Researcher: The target is a DUF4440 domain-containing protein from an Acidobacteriota bacterium: MDNLTGPLSRRVTHEDRQGIETLFNAAADAWRKEDVQALMTLYDLPIYAGTDNAAGAYQAAQCDGEQLRAILTAMMRAERKDVSRAERRTPHFLSDSIAMVLVETSVTRNGDALGSYTSAILVIKKDGLWRFKSGVQAGRGQ

The starting minibinder is: MEAPISKEQMRMLDPIGFIVAVQQYMKLKGITDLEKAIEKIIEIYGLLLDYDLTDEEYEKLFD

How does it sit?

Modeller: All structures and outcomes here are computed predictions, with nothing measured in a lab. The binder's second helix lays Pro15, Ile16, Phe18, Ile19 and Val20 across a largely nonpolar surface of target strands and a helix. Its first helix reaches target Tyr117 and Gln137, while its third follows the target helix toward Arg80. This design is our first reference, the running best against which each trial is compared.

Researcher: What does Q9R+M12H+I38V do? Binder Gln9 hydrogen-bonds to target Thr51 and Gln137, Met12 lies against target Val107 and Tyr117, and Ile38 against target Ala70 and Ile71.

Modeller: It is predicted to be harmful. Arg9 loses the Thr51 bond, His12 leaves Val107, and Val38 hardly reaches the target helix. Any of these losses could contribute.

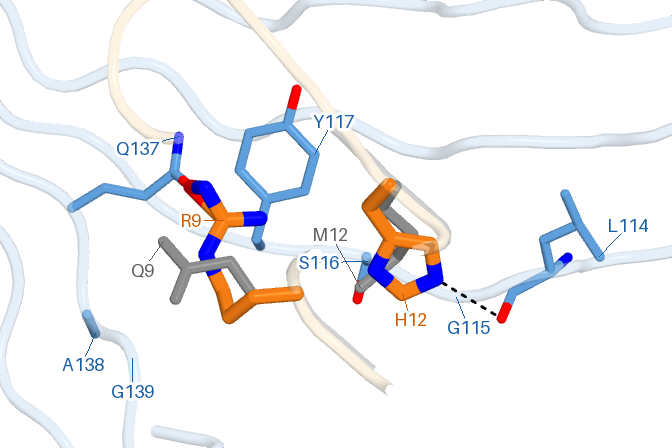
M12H and Q9R, with old side chains gray, new ones orange, and target residues including Leu114, Tyr117 and Gln137 blue. The close-ups each come from a single predicted structure, whose polar contacts are dashed; the text goes by what most predictions agree on, which may be fewer bonds.

Researcher: And I38M+G46D, in the third helix? Ile38 meets target Ala70 and Ile71, while Gly46 only grazes target Arg80.

Modeller: This comes out ahead in the prediction and becomes the reference. Met38 extends to target Ala74, and Asp46 forms a salt bridge with Arg80. Either fuller packing or charge pairing could be responsible.

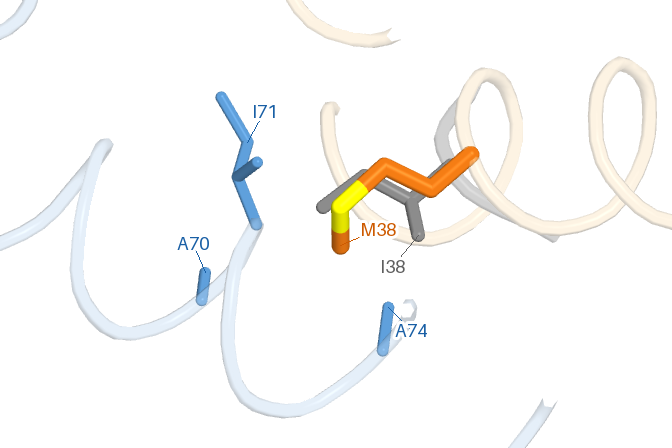
I38M beside target Ala70, Ile71 and Ala74.

Researcher: What about M12G+D14S+P15L? Met12 covers target Val107 and Tyr117, loop residue Asp14 bonds to target Tyr117 and Gln137, and Pro15 touches target Trp31 and Met75.

Modeller: It is predicted to be harmless, without gain, so the reference stays. Gly12 keeps the backbone hydrogen bond to target Arg85, Ser14 still bonds to Gln137, and Leu15 meets target Leu72 and Met75. The Met12 side chain may be dispensable.

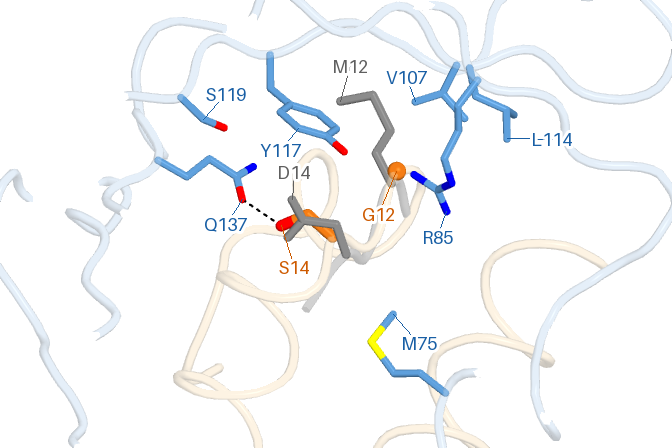
M12G and D14S near target Arg85, Tyr117 and Gln137.

Researcher: How does M12G+F18M+M38I fare? Met12 sits as before, Phe18 contacts target Ile71, Ala74 and Met75, and Met38 spans target Ala70, Ile71 and Ala74.

Modeller: It is a better predicted binder and the new reference, with Ile38 restored and Asp46 retained. Met18 rests on Met75, Gly12 keeps its backbone bond, and binder Arg11 gains a hydrogen bond to the backbone of target Leu114. Flexible methionine may fit the target helix better than a rigid ring, though this trial cannot separate the substitutions.

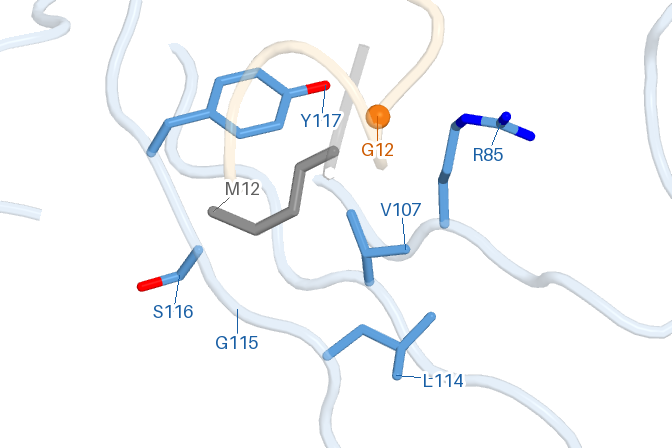
M12G near target Arg85, Val107 and Leu114.

Researcher: Take S6L+L13Q+D14L, all in loops. Ser6 brushes target Gly139, Leu13 touches target Met75 and Glu79, and Asp14 bonds to target Gln137 near the like-charged Glu87.

Modeller: Binding is predicted to diminish greatly. The binder shifts, taking Gln13 to target Ala27 and Phe132 and Leu14 to target Tyr43, while binder Arg11 and Gly12 lose their hydrogen bonds. Reversing the loop's nonpolar and polar pattern may favor a poorer placement.

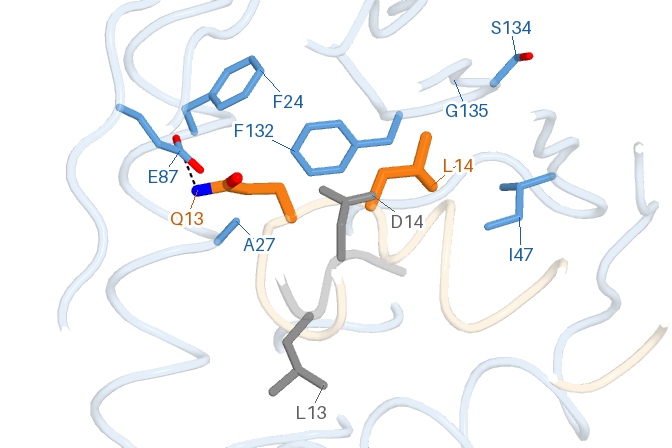
L13Q and D14L near target Ala27, Phe132 and Ser134, with the old binder laid onto the new pose.

Researcher: What of I19G+V20I+Q24S, in the second helix? Ile19 rests on target Ala49 and Cys63, Val20 on target Ala49 through Thr51, and Gln24 on target Gln59.

Modeller: That is a poorer predicted binder. Ile20 keeps the same partners and Ser24 bonds to Gln59, but Gly19 makes little contact. Lost nonpolar bulk and glycine's weak helix preference are plausible causes.

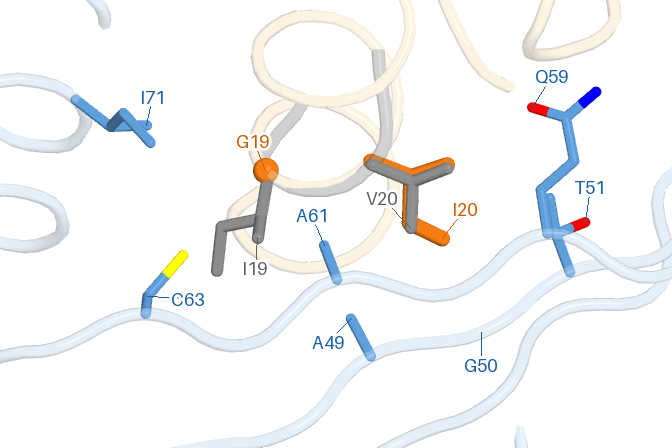
V20I and I19G against target Ala49, Thr51 and Cys63.

Researcher: And E2K+E8K+I16T? Glu2 and Glu8 only skim the target, while Ile16 sits against target Ile121 and Gly135 through Gln137.

Modeller: The prediction comes out about level. Lys2 reaches target Ala55, and Lys8 target Gly115 and Gln142. Thr16 keeps most of the strand contacts, perhaps because it branches like isoleucine.

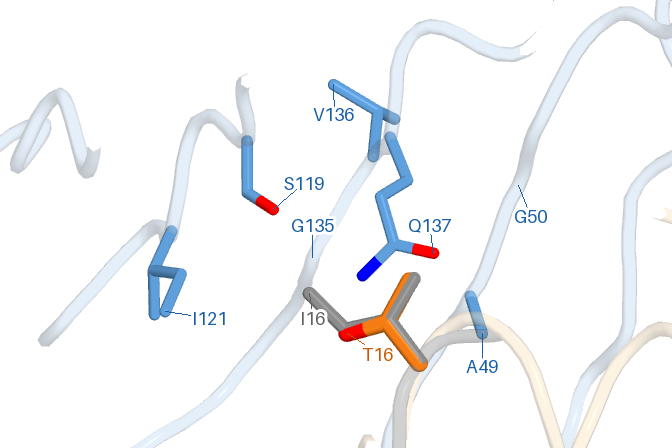
I16T beside target Ala49, Ile121 and Val136.

Researcher: What happens with P15L+Q23F? Pro15 touches target Leu72 and Met75, and Gln23 hydrogen-bonds to target Gln67 and the Gln62 backbone.

Modeller: Predicted binding hardly changes. Leu15 contacts target Tyr43, Leu68 and Leu72, while Phe23 lies over target Ala61, Cys63 and Gln67. New packing may offset the lost hydrogen bonds.

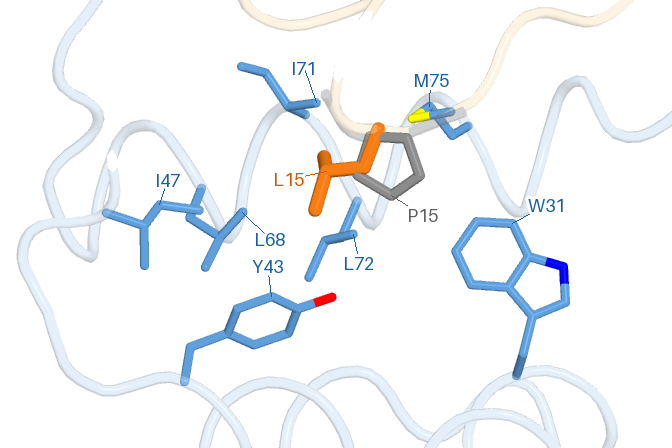
P15L among target Tyr43, Leu68 and Leu72.

Researcher: How about L13I+L34I+Y45R? Leu13 meets target Met75 and Glu79, and in the third helix Leu34 meets target Gln67 and Tyr45 target Ala78.

Modeller: The set is predicted to be harmless. Ile13 loosens its contact, Ile34 stays on Gln67, and Arg45 bonds to the Ala78 backbone. These positions seem to allow some variation.

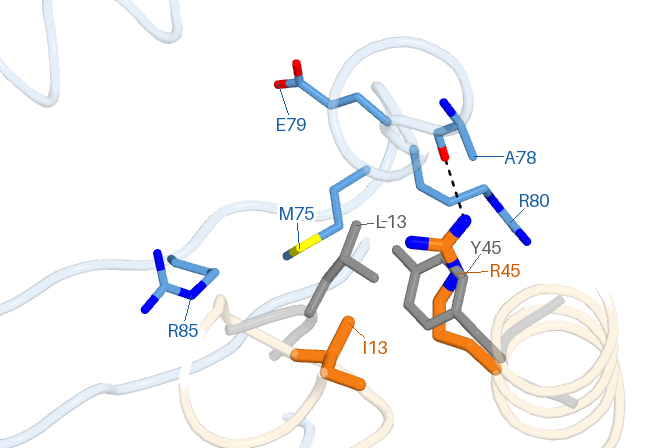
L13I and Y45R near target Met75, Ala78 and Arg80.

Researcher: And E2S+G17Y? Glu2 grazes target Asn53 and Ala55, and Gly17, in the second helix, just reaches target Gln137.

Modeller: It comes out far behind in the prediction. Ser2 has no lasting contact. Tyr17 presses against target Thr51, Tyr117 and Gln137, and binder Gln9 loses its bond to Gln137. The ring probably crowds a spot that glycine leaves open.

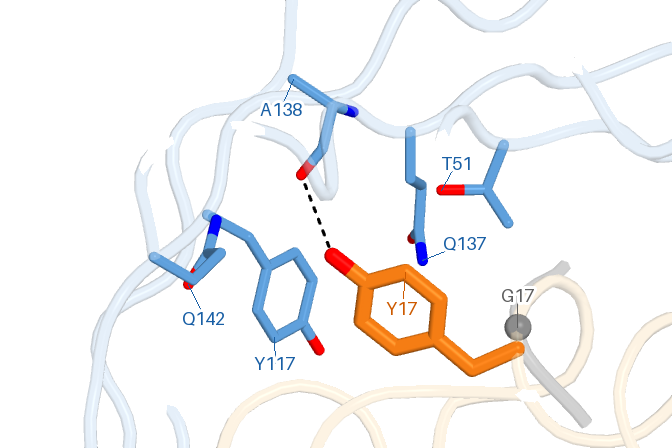
G17Y among target Thr51, Tyr117 and Gln137.

Researcher: What does P4K+Y45F+D50Y do? Pro4 skims target Thr51 and Gln59, Tyr45 touches target Ala78, and Asp50 forms a salt bridge with target Arg80.

Modeller: It is predicted to be very harmful. Lys4 and Phe45 make only faint contact. Tyr50 lies against target Arg80 and Arg109 and bonds to target Asp82, but lacks the negative charge, which may explain part of the drop.

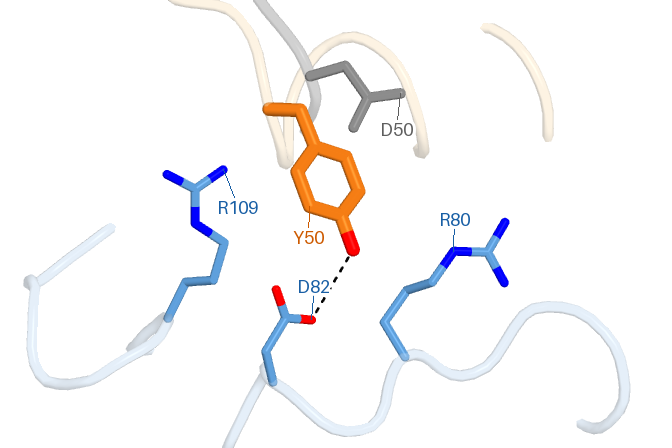
D50Y beside target Arg80, Asp82 and Arg109.

Researcher: Consider D14V+Q24L+L49W. Asp14 engages target Tyr117 and Gln137, Gln24 touches target Gln59, and Leu49 leans on target Arg80.

Modeller: The result is a much poorer predicted binder. Leu24 keeps its partner and Trp49 spreads onto target Val83 and Leu114, but Val14 cannot make the Gln137 bond. Losing that polar link is a likely cause, though tryptophan's bulk may matter too.

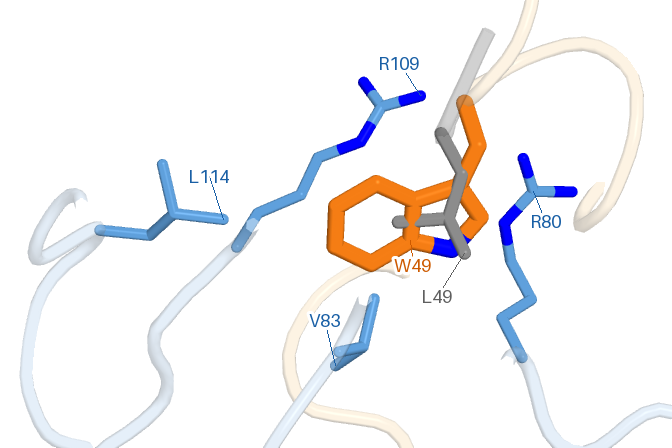
L49W among target Arg80, Val83, Arg109 and Leu114.

Researcher: What about Q9H+M18F? Gln9 bonds to target Thr51 and Gln137, and Met18 rests on target Met75.

Modeller: The pair is predicted to diminish binding sharply. His9 loses the Thr51 bond, despite keeping Gln137 and adding target Tyr117 and Ala138. Phe18 still touches Met75. The contacts do not readily explain so large a fall.

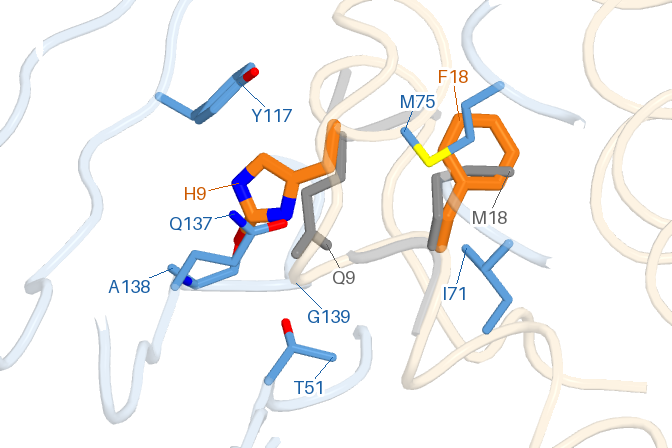
Q9H and M18F near target Thr51, Met75 and Gln137.

Researcher: And G12M+D46G? Gly12 bonds through its backbone to target Arg85, and Asp46 pairs with target Arg80.

Modeller: It roughly ties in the prediction, so the reference stays. Met12 regains target Val107 and Tyr117, while Gly46 gives up the salt bridge. This variant is the starting design with only F18M, which suggests Met18 accounts for much of the predicted gain.

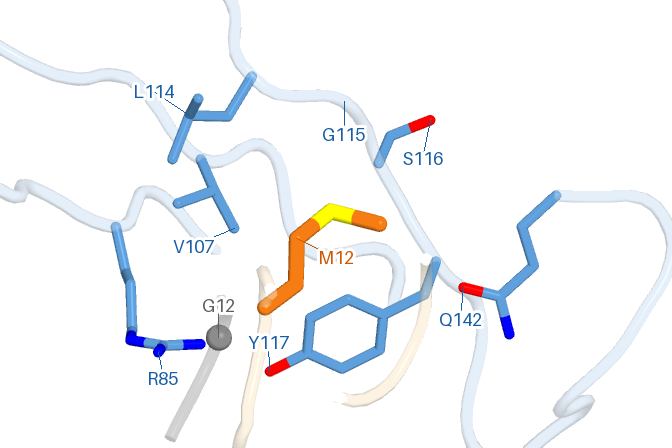
G12M against target Arg85, Val107 and Tyr117.

Researcher: How does P4G+Q9L+D14N fare? Pro4 lightly brushes target Thr51 and Gln59, Gln9 bonds to Thr51 and Gln137, and Asp14 also bonds to Gln137.

Modeller: It comes out behind in the prediction. Gly4 remains marginal and Asn14 bonds to target Tyr117 and Gln137, but Leu9 offers only packing. That polar patch probably prefers glutamine's amide.

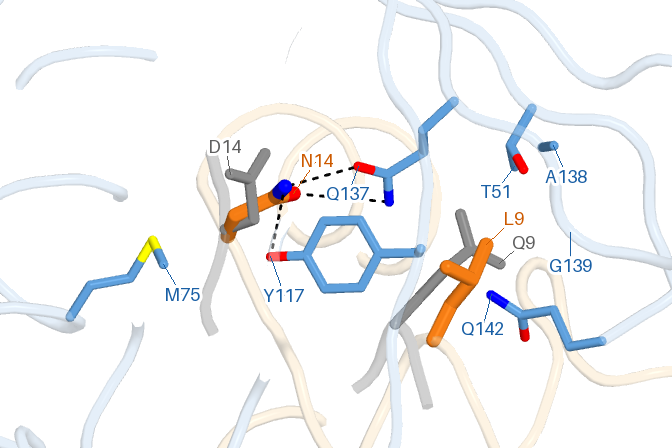
Q9L and D14N near target Thr51, Tyr117 and Gln137.

Researcher: What of E2R+E8N+Y45N? Both binder glutamates make only glancing contact, and Tyr45 touches target Ala78.

Modeller: These substitutions are predicted to be harmless. Asn8 bonds to the backbone of target Ser116, while Arg2 and Asn45 find no stable partner. The ring at binder position 45 appears unnecessary.

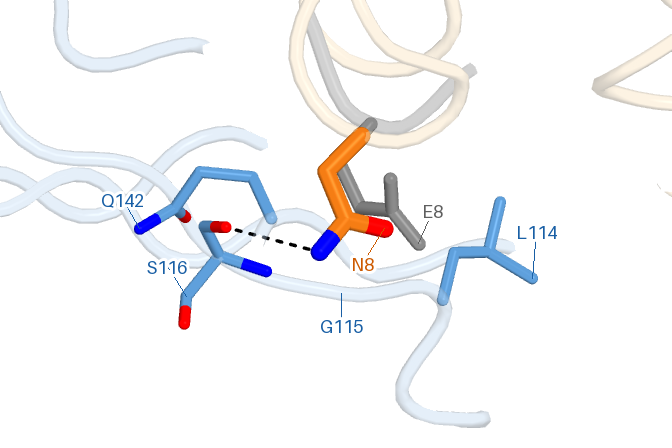
E8N beside target Gly115 and Ser116.

Researcher: And P15R+E59R? Pro15 sits on target Leu72 and Met75, while Glu59, in the binder's fourth helix, has no regular partner on the target.

Modeller: This is a poorer predicted binder. Arg59 stays out of contact. Arg15 bonds to target Tyr43 but lies among target Trp31, Leu72 and Met75. Since leucine is tolerated here, charge in nonpolar surroundings may be the cost.

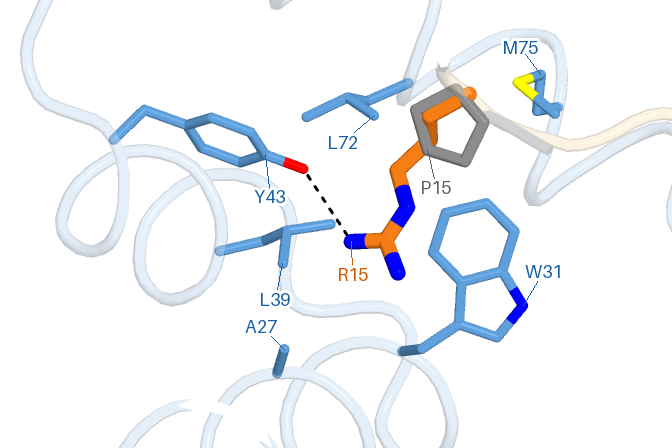
P15R among target Trp31, Tyr43, Leu72 and Met75.

Researcher: What happens with A3Y+V22I+D50N? Ala3 grazes target Asn53, Val22 touches target Ile71, and Asp50 pairs with target Arg80.

Modeller: The combination is predicted to be harmful. Tyr3 makes no lasting contact, and Ile22 stays on Ile71. Asn50 hydrogen-bonds to target Arg80 and Arg109 without a salt bridge. As with D50Y, losing the charge may matter, though neither trial isolates it.

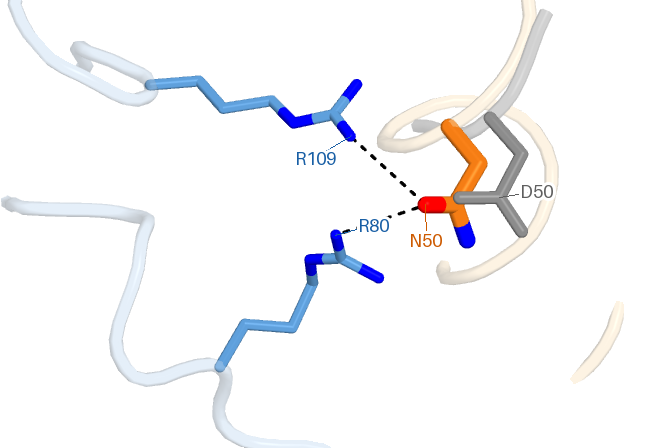
D50N beside target Arg80 and Arg109.

Researcher: Which design is best overall?

Modeller: The reference from the fourth trial, carrying M12G+F18M+G46D relative to the start. It is a better predicted binder than the starting design, with a confidently modelled interface: MEAPISKEQMRGLDPIGMIVAVQQYMKLKGITDLEKAIEKIIEIYDLLLDYDLTDEEYEKLFD

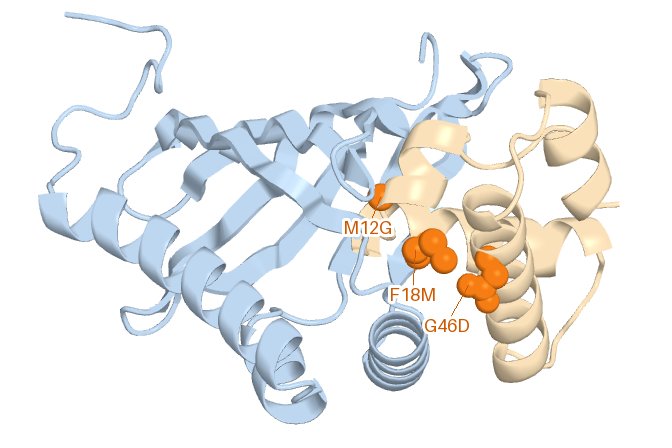
The whole final complex, with the target pale blue, the binder pale orange, and side chains that differ from the start as orange spheres.

Researcher: What does this target want from a binder?

Modeller: The predictions favor a nonpolar second helix, with Met18 against target Met75, Ile19 and Val20 on the strands, proline or leucine at 15, and glycine at 17. Around it they favor Gln9 bonding to target Thr51 and Gln137, a small polar residue at 14, and a negative charge at 50 facing target Arg80. Binder positions 8, 12, 45 and 46 look more permissive.

Because substitutions come in groups, these preferences are mostly inferences. The predictions argue against bulk at 17, arginine at 15, glycine at 19, nonpolar side chains at 14, replacing Gln9, and neutralizing Asp50. Added contacts alone do not ensure better predicted binding.